Nanobody design against a Knr4/Smi1-like domain-containing protein

Target sequence: MQIVKQLVERHQANTRPADQASIQALEQKLPFPLSSEYQSFLSDFGVIVFGAYETYGLGVPEDHYLNVLNAYADLSRDSSYPANAVPLLEVGDGQYYLYDNKAQRIVLWAMPNGGIVRVLDEGLEAFLSQKIFGE

Starting nanobody, numbered sequentially along the chain: QVQLVETGGGLVQPGGSLRLSCTASGFDYNIRFSNWVRQAPGKGLEWLSSIYAATGSTLYADSVKGRFTISRDNAKNTLYLQMNSLQPDDTAVYFCAKSYGRPRSVNADYWGQGTQVTVSS

The predicted pose of the binder on its target:
Amino acid sequence: MQIVKQLVERHQANTRPADQASIQALEQKLPFPLSSEYQSFLSDFGVIVFGAYETYGLGVPEDHYLNVLNAYADLSRDSSYPANAVPLLEVGDGQYYLYDNKAQRIVLWAMPNGGIVRVLDEGLEAFLSQKIFGE
Amino acid sequence: QVQLVETGGGLVQPGGSLRLSCTASGFDYNIRFSNWVRQAPGKGLEWLSSIYAATGSTLYADSVKGRFTISRDNAKNTLYLQMNSLQPDDTAVYFCAKSYGRPRSVNADYWGQGTQVTVSS
Repeated sequence: MQIVKQLVERHQANTRPADQASIQALEQKLPFPLSSEYQSFLSDFGVIVFGAYETYGLGVPEDHYLNVLNAYADLSRDSSYPANAVPLLEVGDGQYYLYDNKAQRIVLWAMPNGGIVRVLDEGLEAFLSQKIFGE
Repeated sequence: QVQLVETGGGLVQPGGSLRLSCTASGFDYNIRFSNWVRQAPGKGLEWLSSIYAATGSTLYADSVKGRFTISRDNAKNTLYLQMNSLQPDDTAVYFCAKSYGRPRSVNADYWGQGTQVTVSS
């Protein structure tokens, strides 16, 4: 996550880095393992808040709407919600970027019952750099 | 479909208090947030406060933090806004709104018709 770290510092984005205990607690509560890439995102940033963009993640209070476990439990009630995915970034109009921990890729997903709208080729770091910071 | 009806608006003197109510009928369990939004005369919509349905956690705009309190009664399907220390610039139409999307937005999927609050001496 070195490129995203430099962008966060340069743009003075808000972050809440998560400790390893909270990351392990999240993984134990989800029905799938987290990728090392996503765990690095949580440990380095927790959440990223910059301008209109706010990621789901950790480091916020347990009842917060950006807490990724809460968002997962909420959104995954939709039968079209893909396996192995955590919410990453809300787009609007019922659309969300999700991170697939098994495939290590970003998908655009739509509720209600919309399913996967698009699969992105770039990985997590490239996606965050472009989407949040325009780079 | 969800229908929202606000009540409790009216005329109040500066420094006074009002409690708004919003009763929902119908059901949509995809709703993630319940919100209060206001529109002052000649101004755009201003988000005030939200409750996250899944956890009950609350959020406030800086302009009302400490003066306004959002709450809910799930058994009555009712959302409340307790407004204290009201000032003339709180004069607005107050809307109850429910949304699929995140808080801090003036975009919502269901709207009430609004209730007028007027603060004047």

All structures and outcomes here are computational predictions, judged at the interface rather than measured.

1. Q: What does N30Y+A54S do to the starting nanobody?
A: Predicted binding is improved, and this design becomes the template for further changes. In CDR1, Asn30 rests only against target Met111, whereas the larger Tyr30 also reaches target Pro112 and Asp78, hydrogen-bonding to the latter. In CDR2, Ala54 has no stable contact, but Ser54 hydrogen-bonds to target Asp74. Both new hydroxyls suit acidic partners, so either change may contribute.

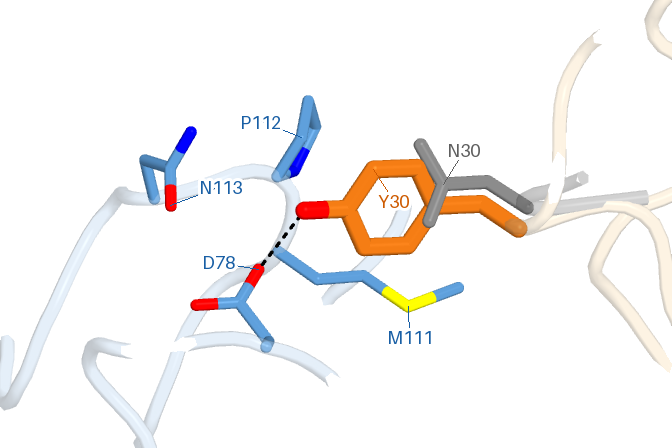
N30Y is shown with the old side chain gray, the new one orange, and target Asp78, Met111, Pro112 and Asn113 blue. The close-ups each come from a single predicted structure, whose polar contacts are dashed; the text follows the consensus of the predictions, so the two can differ.

2. Q: How does Y30I+R102V compare with the template?
A: It comes out far behind in the prediction and is dropped. No reliable binding pose emerges. Isoleucine cannot supply Tyr30's hydrogen bond to target Asp78, and valine lacks the long polar side chain that links CDR3's Arg102 to the backbone of target Ala52. Either loss could matter.

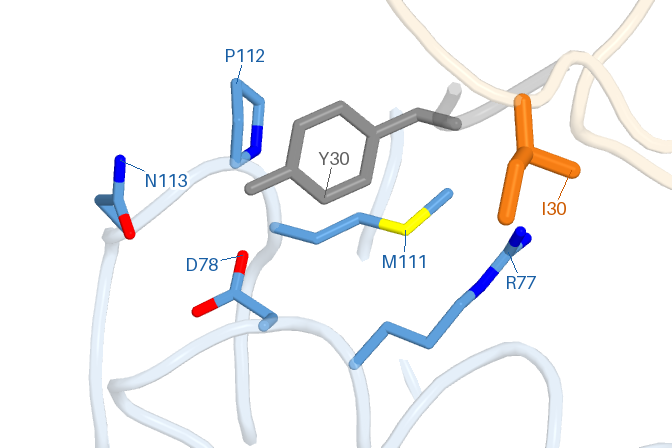
Y30I is overlaid on the template's pose near target Asp78, Met111 and Pro112.

3. Q: What follows from P103I in CDR3?
A: Predicted binding is greatly reduced, so the template stands. Pro103 lies against target Tyr65, while the isoleucine variant cannot be placed with confidence. Since isoleucine is also nonpolar, proline's ring shape or its restraint on the loop is probably what counts.

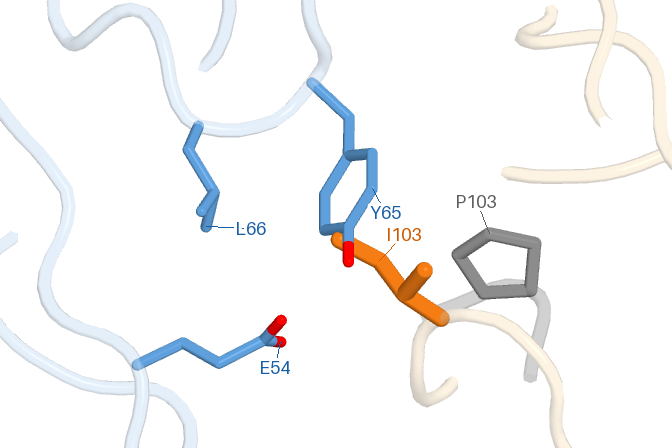
P103I is overlaid on the template's pose beside target Glu54, Tyr65 and Leu66.

4. Q: What is the effect of A53V in CDR2?
A: It is expected to enhance affinity, and Val53 joins the template. Neither alanine nor valine touches the target consistently, so the contacts do not explain the gain.

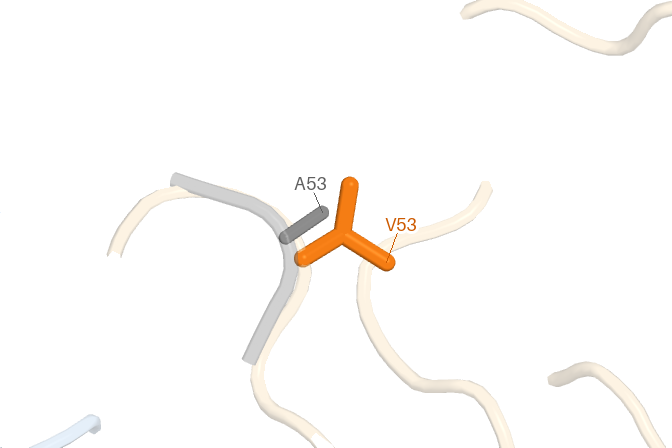
A53V is shown with no target residue close enough to draw.

5. Q: How does Y29K in CDR1 fare?
A: Predicted binding is essentially unchanged, and the template keeps Tyr29. The tyrosine leans on target Arg77, whereas Lys29 hydrogen-bonds to that residue through its own backbone. An aromatic ring seems dispensable here.

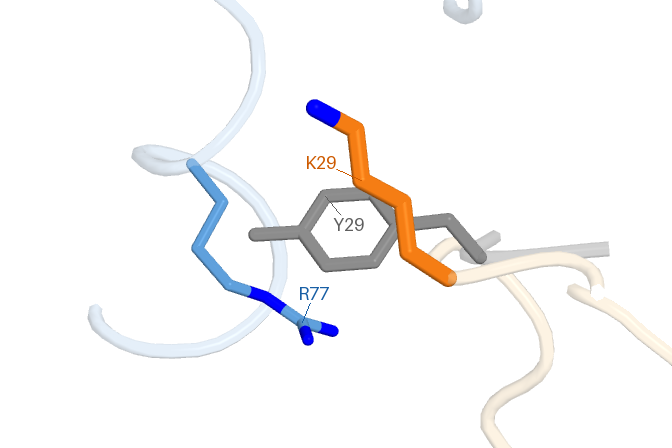
Y29K appears beside target Arg77.

6. Q: What happens with Y30N+R32L?
A: The predicted effect is strongly negative, and neither change is kept. The model finds no dependable pose. In the template, CDR1's Arg32 forms a salt bridge with target Asp74 and a hydrogen bond with target Tyr96, both impossible for a leucine side chain. The starting design accommodates Asn30, which casts suspicion on R32L, although losing Tyr30 may add to the cost.

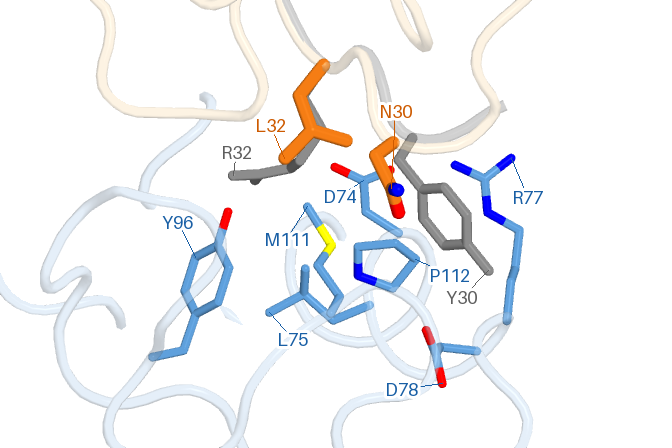
Y30N+R32L is overlaid on the template's pose near target Asp74, Asp78, Tyr96 and Met111.

7. Q: Where does Y29R+Y30M+L59E land?
A: It comes out behind in the prediction and is set aside. Arg29 trades packing on target Arg77 for hydrogen bonds. Met30 fits against target Leu75, Asp78 and Met111 but lacks tyrosine's hydrogen bond. In CDR2, Leu59 sits against target Tyr65, which the charged Glu59 only grazes. Binder Arg32 also switches its hydrogen bond from target Tyr96 to Tyr56, and binder Tyr52 loses its bond to the backbone of target Asn70, so the cost may be shared.

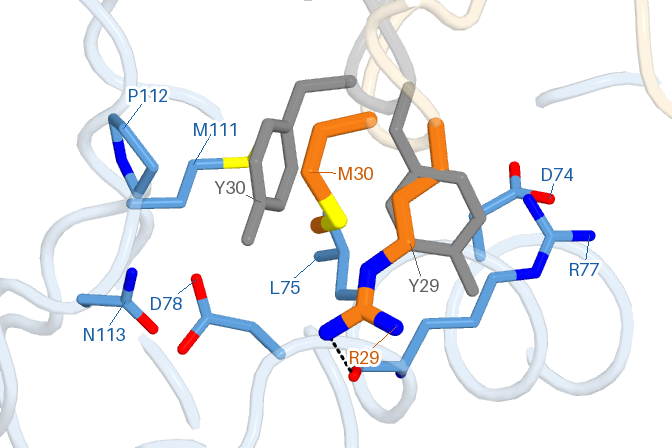
Y29R+Y30M is shown with target Leu75, Arg77, Asp78 and Met111.

8. Q: What does Y52L+R102V+P103Y do?
A: It is expected to reduce affinity sharply, leaving the template as it is. CDR2's Tyr52 nestles among target His64, Tyr65, Asn70 and Asp74, hydrogen-bonding to the last two, while Leu52 retains only the Tyr65 contact. Val102 keeps a backbone hydrogen bond to target Glu90 but loses arginine's bond to target Ala52 and salt bridge with target Glu54. Tyr103 fails to maintain proline's contact with target Tyr65. Any of these losses could contribute.

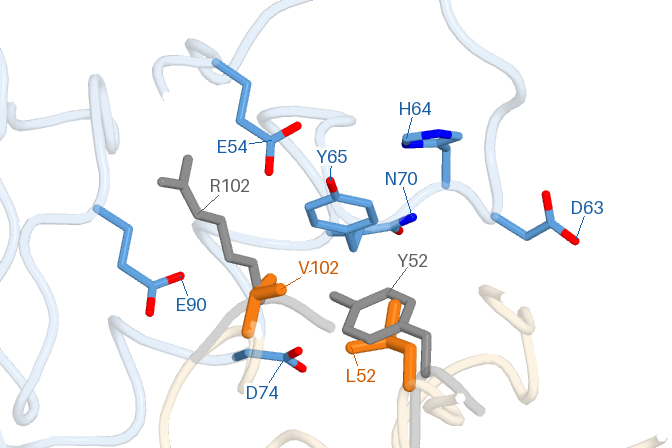
Y52L+R102V is shown with target Glu54, Tyr65, Asn70, Asp74 and Glu90.

9. Q: What is the result of Y29K+Y30W?
A: Predicted binding is much reduced, and the pair is discarded. Lys29 only brushes target Arg77. Trp30 lies against target Arg77, Asp78 and Met111, without tyrosine's Asp78 hydrogen bond or Pro112 contact, and binder Arg102 loses its salt bridge with target Glu54. Because Y29K alone is neutral in round 5, tryptophan is the likely cause, suggesting that aromatic bulk cannot replace tyrosine's shape and hydroxyl.

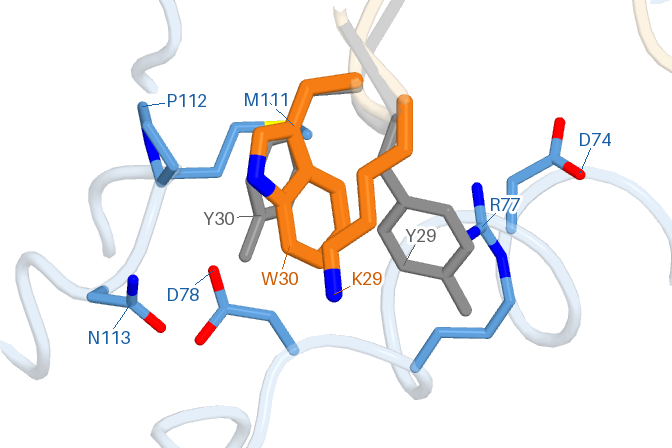
Y29K+Y30W appears with target Arg77, Asp78, Met111 and Pro112.

10. Q: How does Y52I fare on its own?
A: It falls far behind in the prediction, so Tyr52 stays. The variant has no convincing pose. Branched isoleucine offers neither a flat ring to set against target His64 and Tyr65 nor a hydroxyl for target Asn70 and Asp74, which plausibly explains the drop.

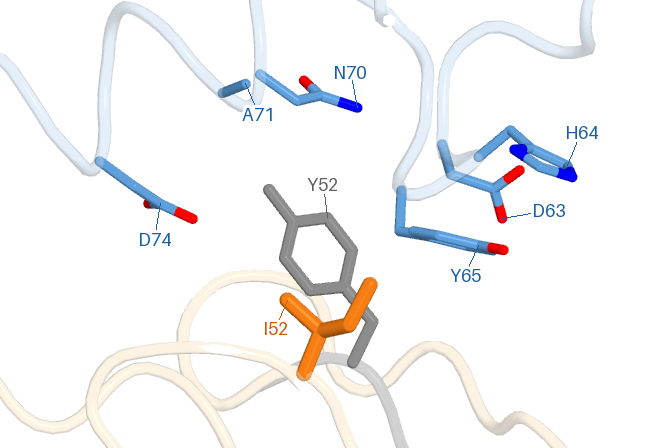
Y52I is shown among target His64, Tyr65, Asn70 and Asp74.

11. Q: What comes of Y30K+T55R?
A: A large reduction in affinity is expected, and the template is retained. The complex cannot be modelled reliably. Positive charges might seem suitable, since binder Tyr30 meets target Asp78 and CDR2's Thr55 meets target Asp63. However, Thr55 hydrogen-bonds to that aspartate's backbone and Tyr30 also provides ring packing, roles that long, flexible side chains may fill poorly.

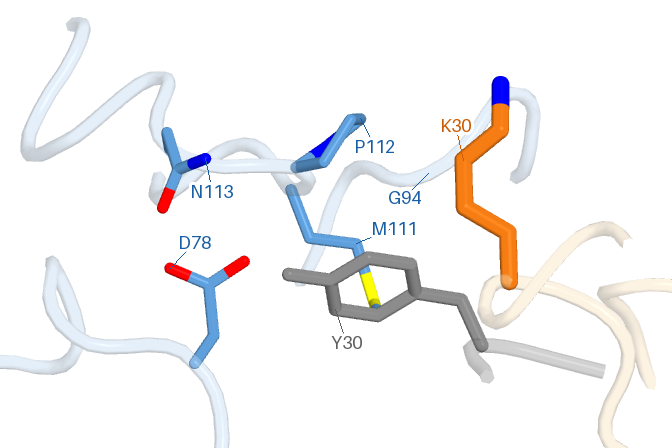
Y30K appears near target Asp78, Met111 and Pro112.

12. Q: What is the effect of Y29P+S54F+D109Y?
A: The predicted effect is negative, and none is carried forward. Pro29 gives up the contact with target Arg77, and CDR3 position 109 has no stable contact before or after. Phe54 exchanges serine's hydrogen bond for packing against target Asn70, Ala73, Asp74 and Arg77. Its bulk may disturb its neighbours: binder Arg32 loses its bond to target Tyr96 and nears the like-charged target Arg77, while binder Tyr52 loses its contact with target His64 and bond to target Asn70.

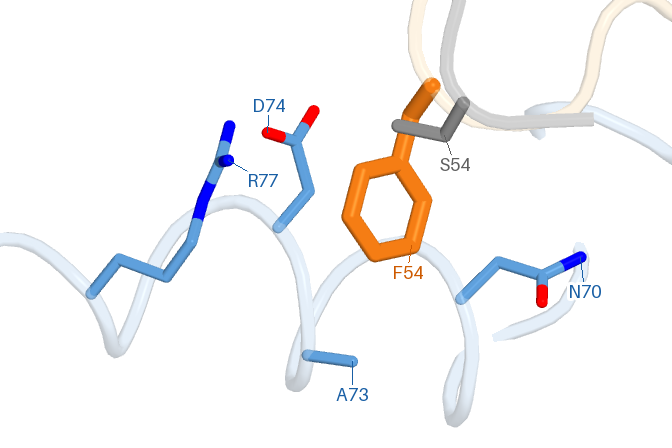
S54F is shown with target Asn70, Ala73, Asp74 and Arg77.

13. Q: How does S57N+R102N compare?
A: Predicted binding is severely reduced, so both changes are dropped. No trustworthy pose is found. CDR2's Ser57 hydrogen-bonds to the backbone of target Asp63, where asparagine may fit less well. At binder position 102, asparagine is shorter than arginine and lacks the charge for a salt bridge with target Glu54. The two effects cannot be separated.

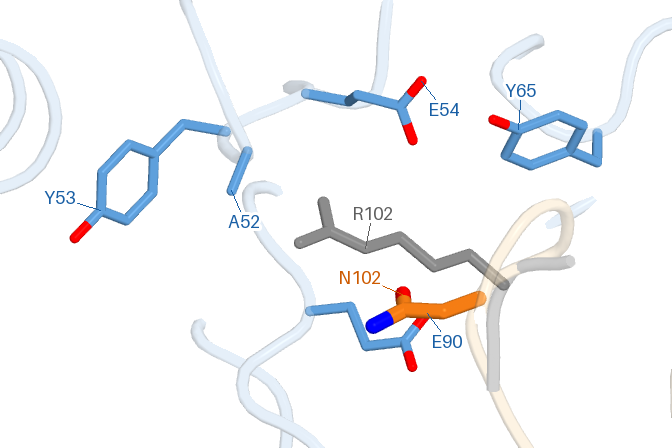
R102N is overlaid on the template's pose near target Ala52, Glu54 and Glu90.

14. Q: What does P103M do?
A: It comes out far behind in the prediction, and Pro103 remains. With flexible methionine replacing the ring that meets target Tyr65, the nanobody's placement is uncertain. Together with round 3, this suggests a need for proline's geometry beyond simple hydrophobicity.

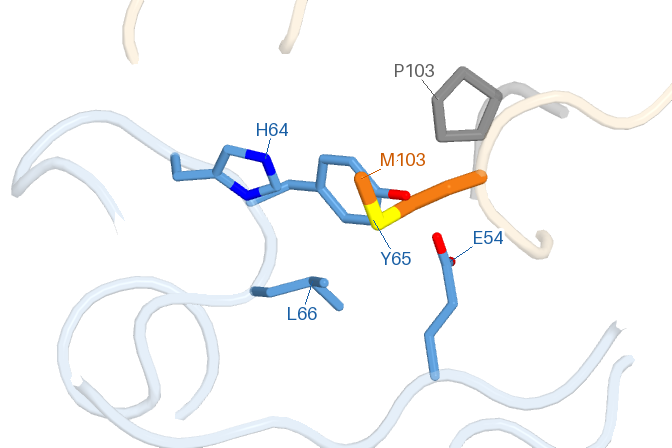
P103M is overlaid on the template's pose beside target Glu54, His64, Tyr65 and Leu66.

15. Q: What happens with R32A+S57G+Y100F?
A: The predicted effect is heavily negative, and the template stands. No clear pose results. Ala32 cannot form arginine's links to target Asp74 and Tyr96, Gly57 has no side chain to offer target Asp63, and Phe100 alters a CDR3 residue that only skims target Tyr96 and Met111. Losing Arg32 is a plausible cause, as in round 6, but neither round isolates it.

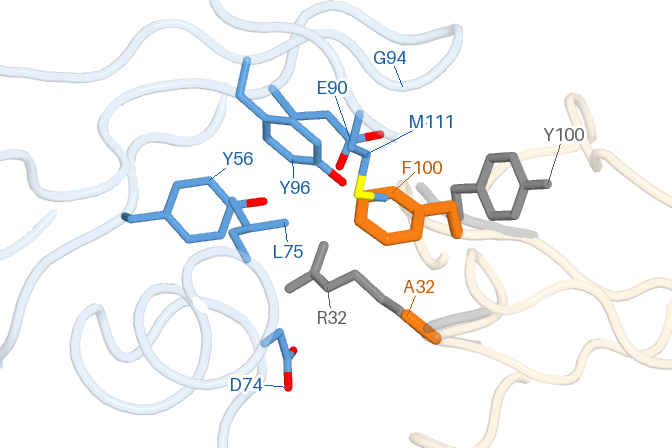
R32A+Y100F is overlaid on the template's pose near target Asp74, Tyr96 and Met111.

16. Q: Where does Y29E+S57A+Y100R land?
A: It comes out ahead in the prediction and becomes the template. Glu29 loses the packing against target Arg77, Ala57 still touches target Asp63 without serine's hydrogen bond, and Arg100 only grazes target Tyr96, Met111 and Pro112. These contacts do not account for the gain. Longer-range attraction between Arg100 and this acidic site is possible, but no single change can be credited.

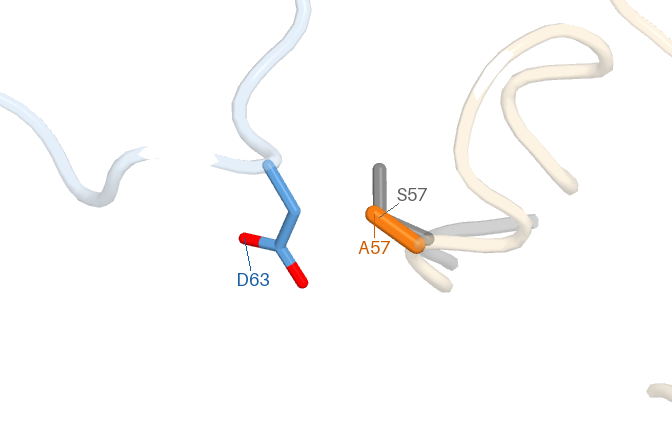
S57A appears beside target Asp63.

The best design overall carries Y29E+N30Y+A53V+A54S+S57A+Y100R, and its predicted binding is greatly improved over the start, with a confidently modelled interface.

Final sequence: QVQLVETGGGLVQPGGSLRLSCTASGFDEYIRFSNWVRQAPGKGLEWLSSIYVSTGATLYADSVKGRFTISRDNAKNTLYLQMNSLQPDDTAVYFCAKSRGRPRSVNADYWGQGTQVTVSS

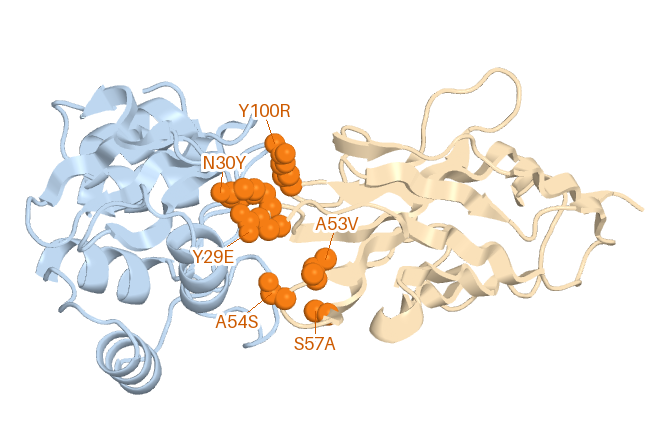
The whole final complex shows the target in pale blue, the binder in pale orange and the side chains that differ from the start as orange spheres.

The predictions favor a binder that offers hydrogen-bond donors and well-placed positive charges to this target's acidic residues. Binder Arg32, Tyr52 and the small, polar Ser54 converge on target Asp74, while binder Tyr30 bonds to target Asp78 and covers Met111 and Pro112. In the final CDR3, Arg102 holds target Ala52 and Glu90, and Arg104 supplies the salt bridge to target Glu54. Nonpolar binder residues Phe33, Leu59 and Pro103 gather around target Tyr65, and the binder's compact Thr55 and Ala57 meet target Asp63.

The predictions also favor valine at binder position 53, despite its lack of steady contact, and allow some variety at 29, 57 and 100. They argue most directly against replacing binder Tyr52 or Pro103 with other hydrophobic residues. Every combination that removes Tyr30, Arg32 or Arg102 also falls behind, as do those placing bulk at 54 or negative charge at 59, so these changes are best avoided too, though that evidence comes from changes made together.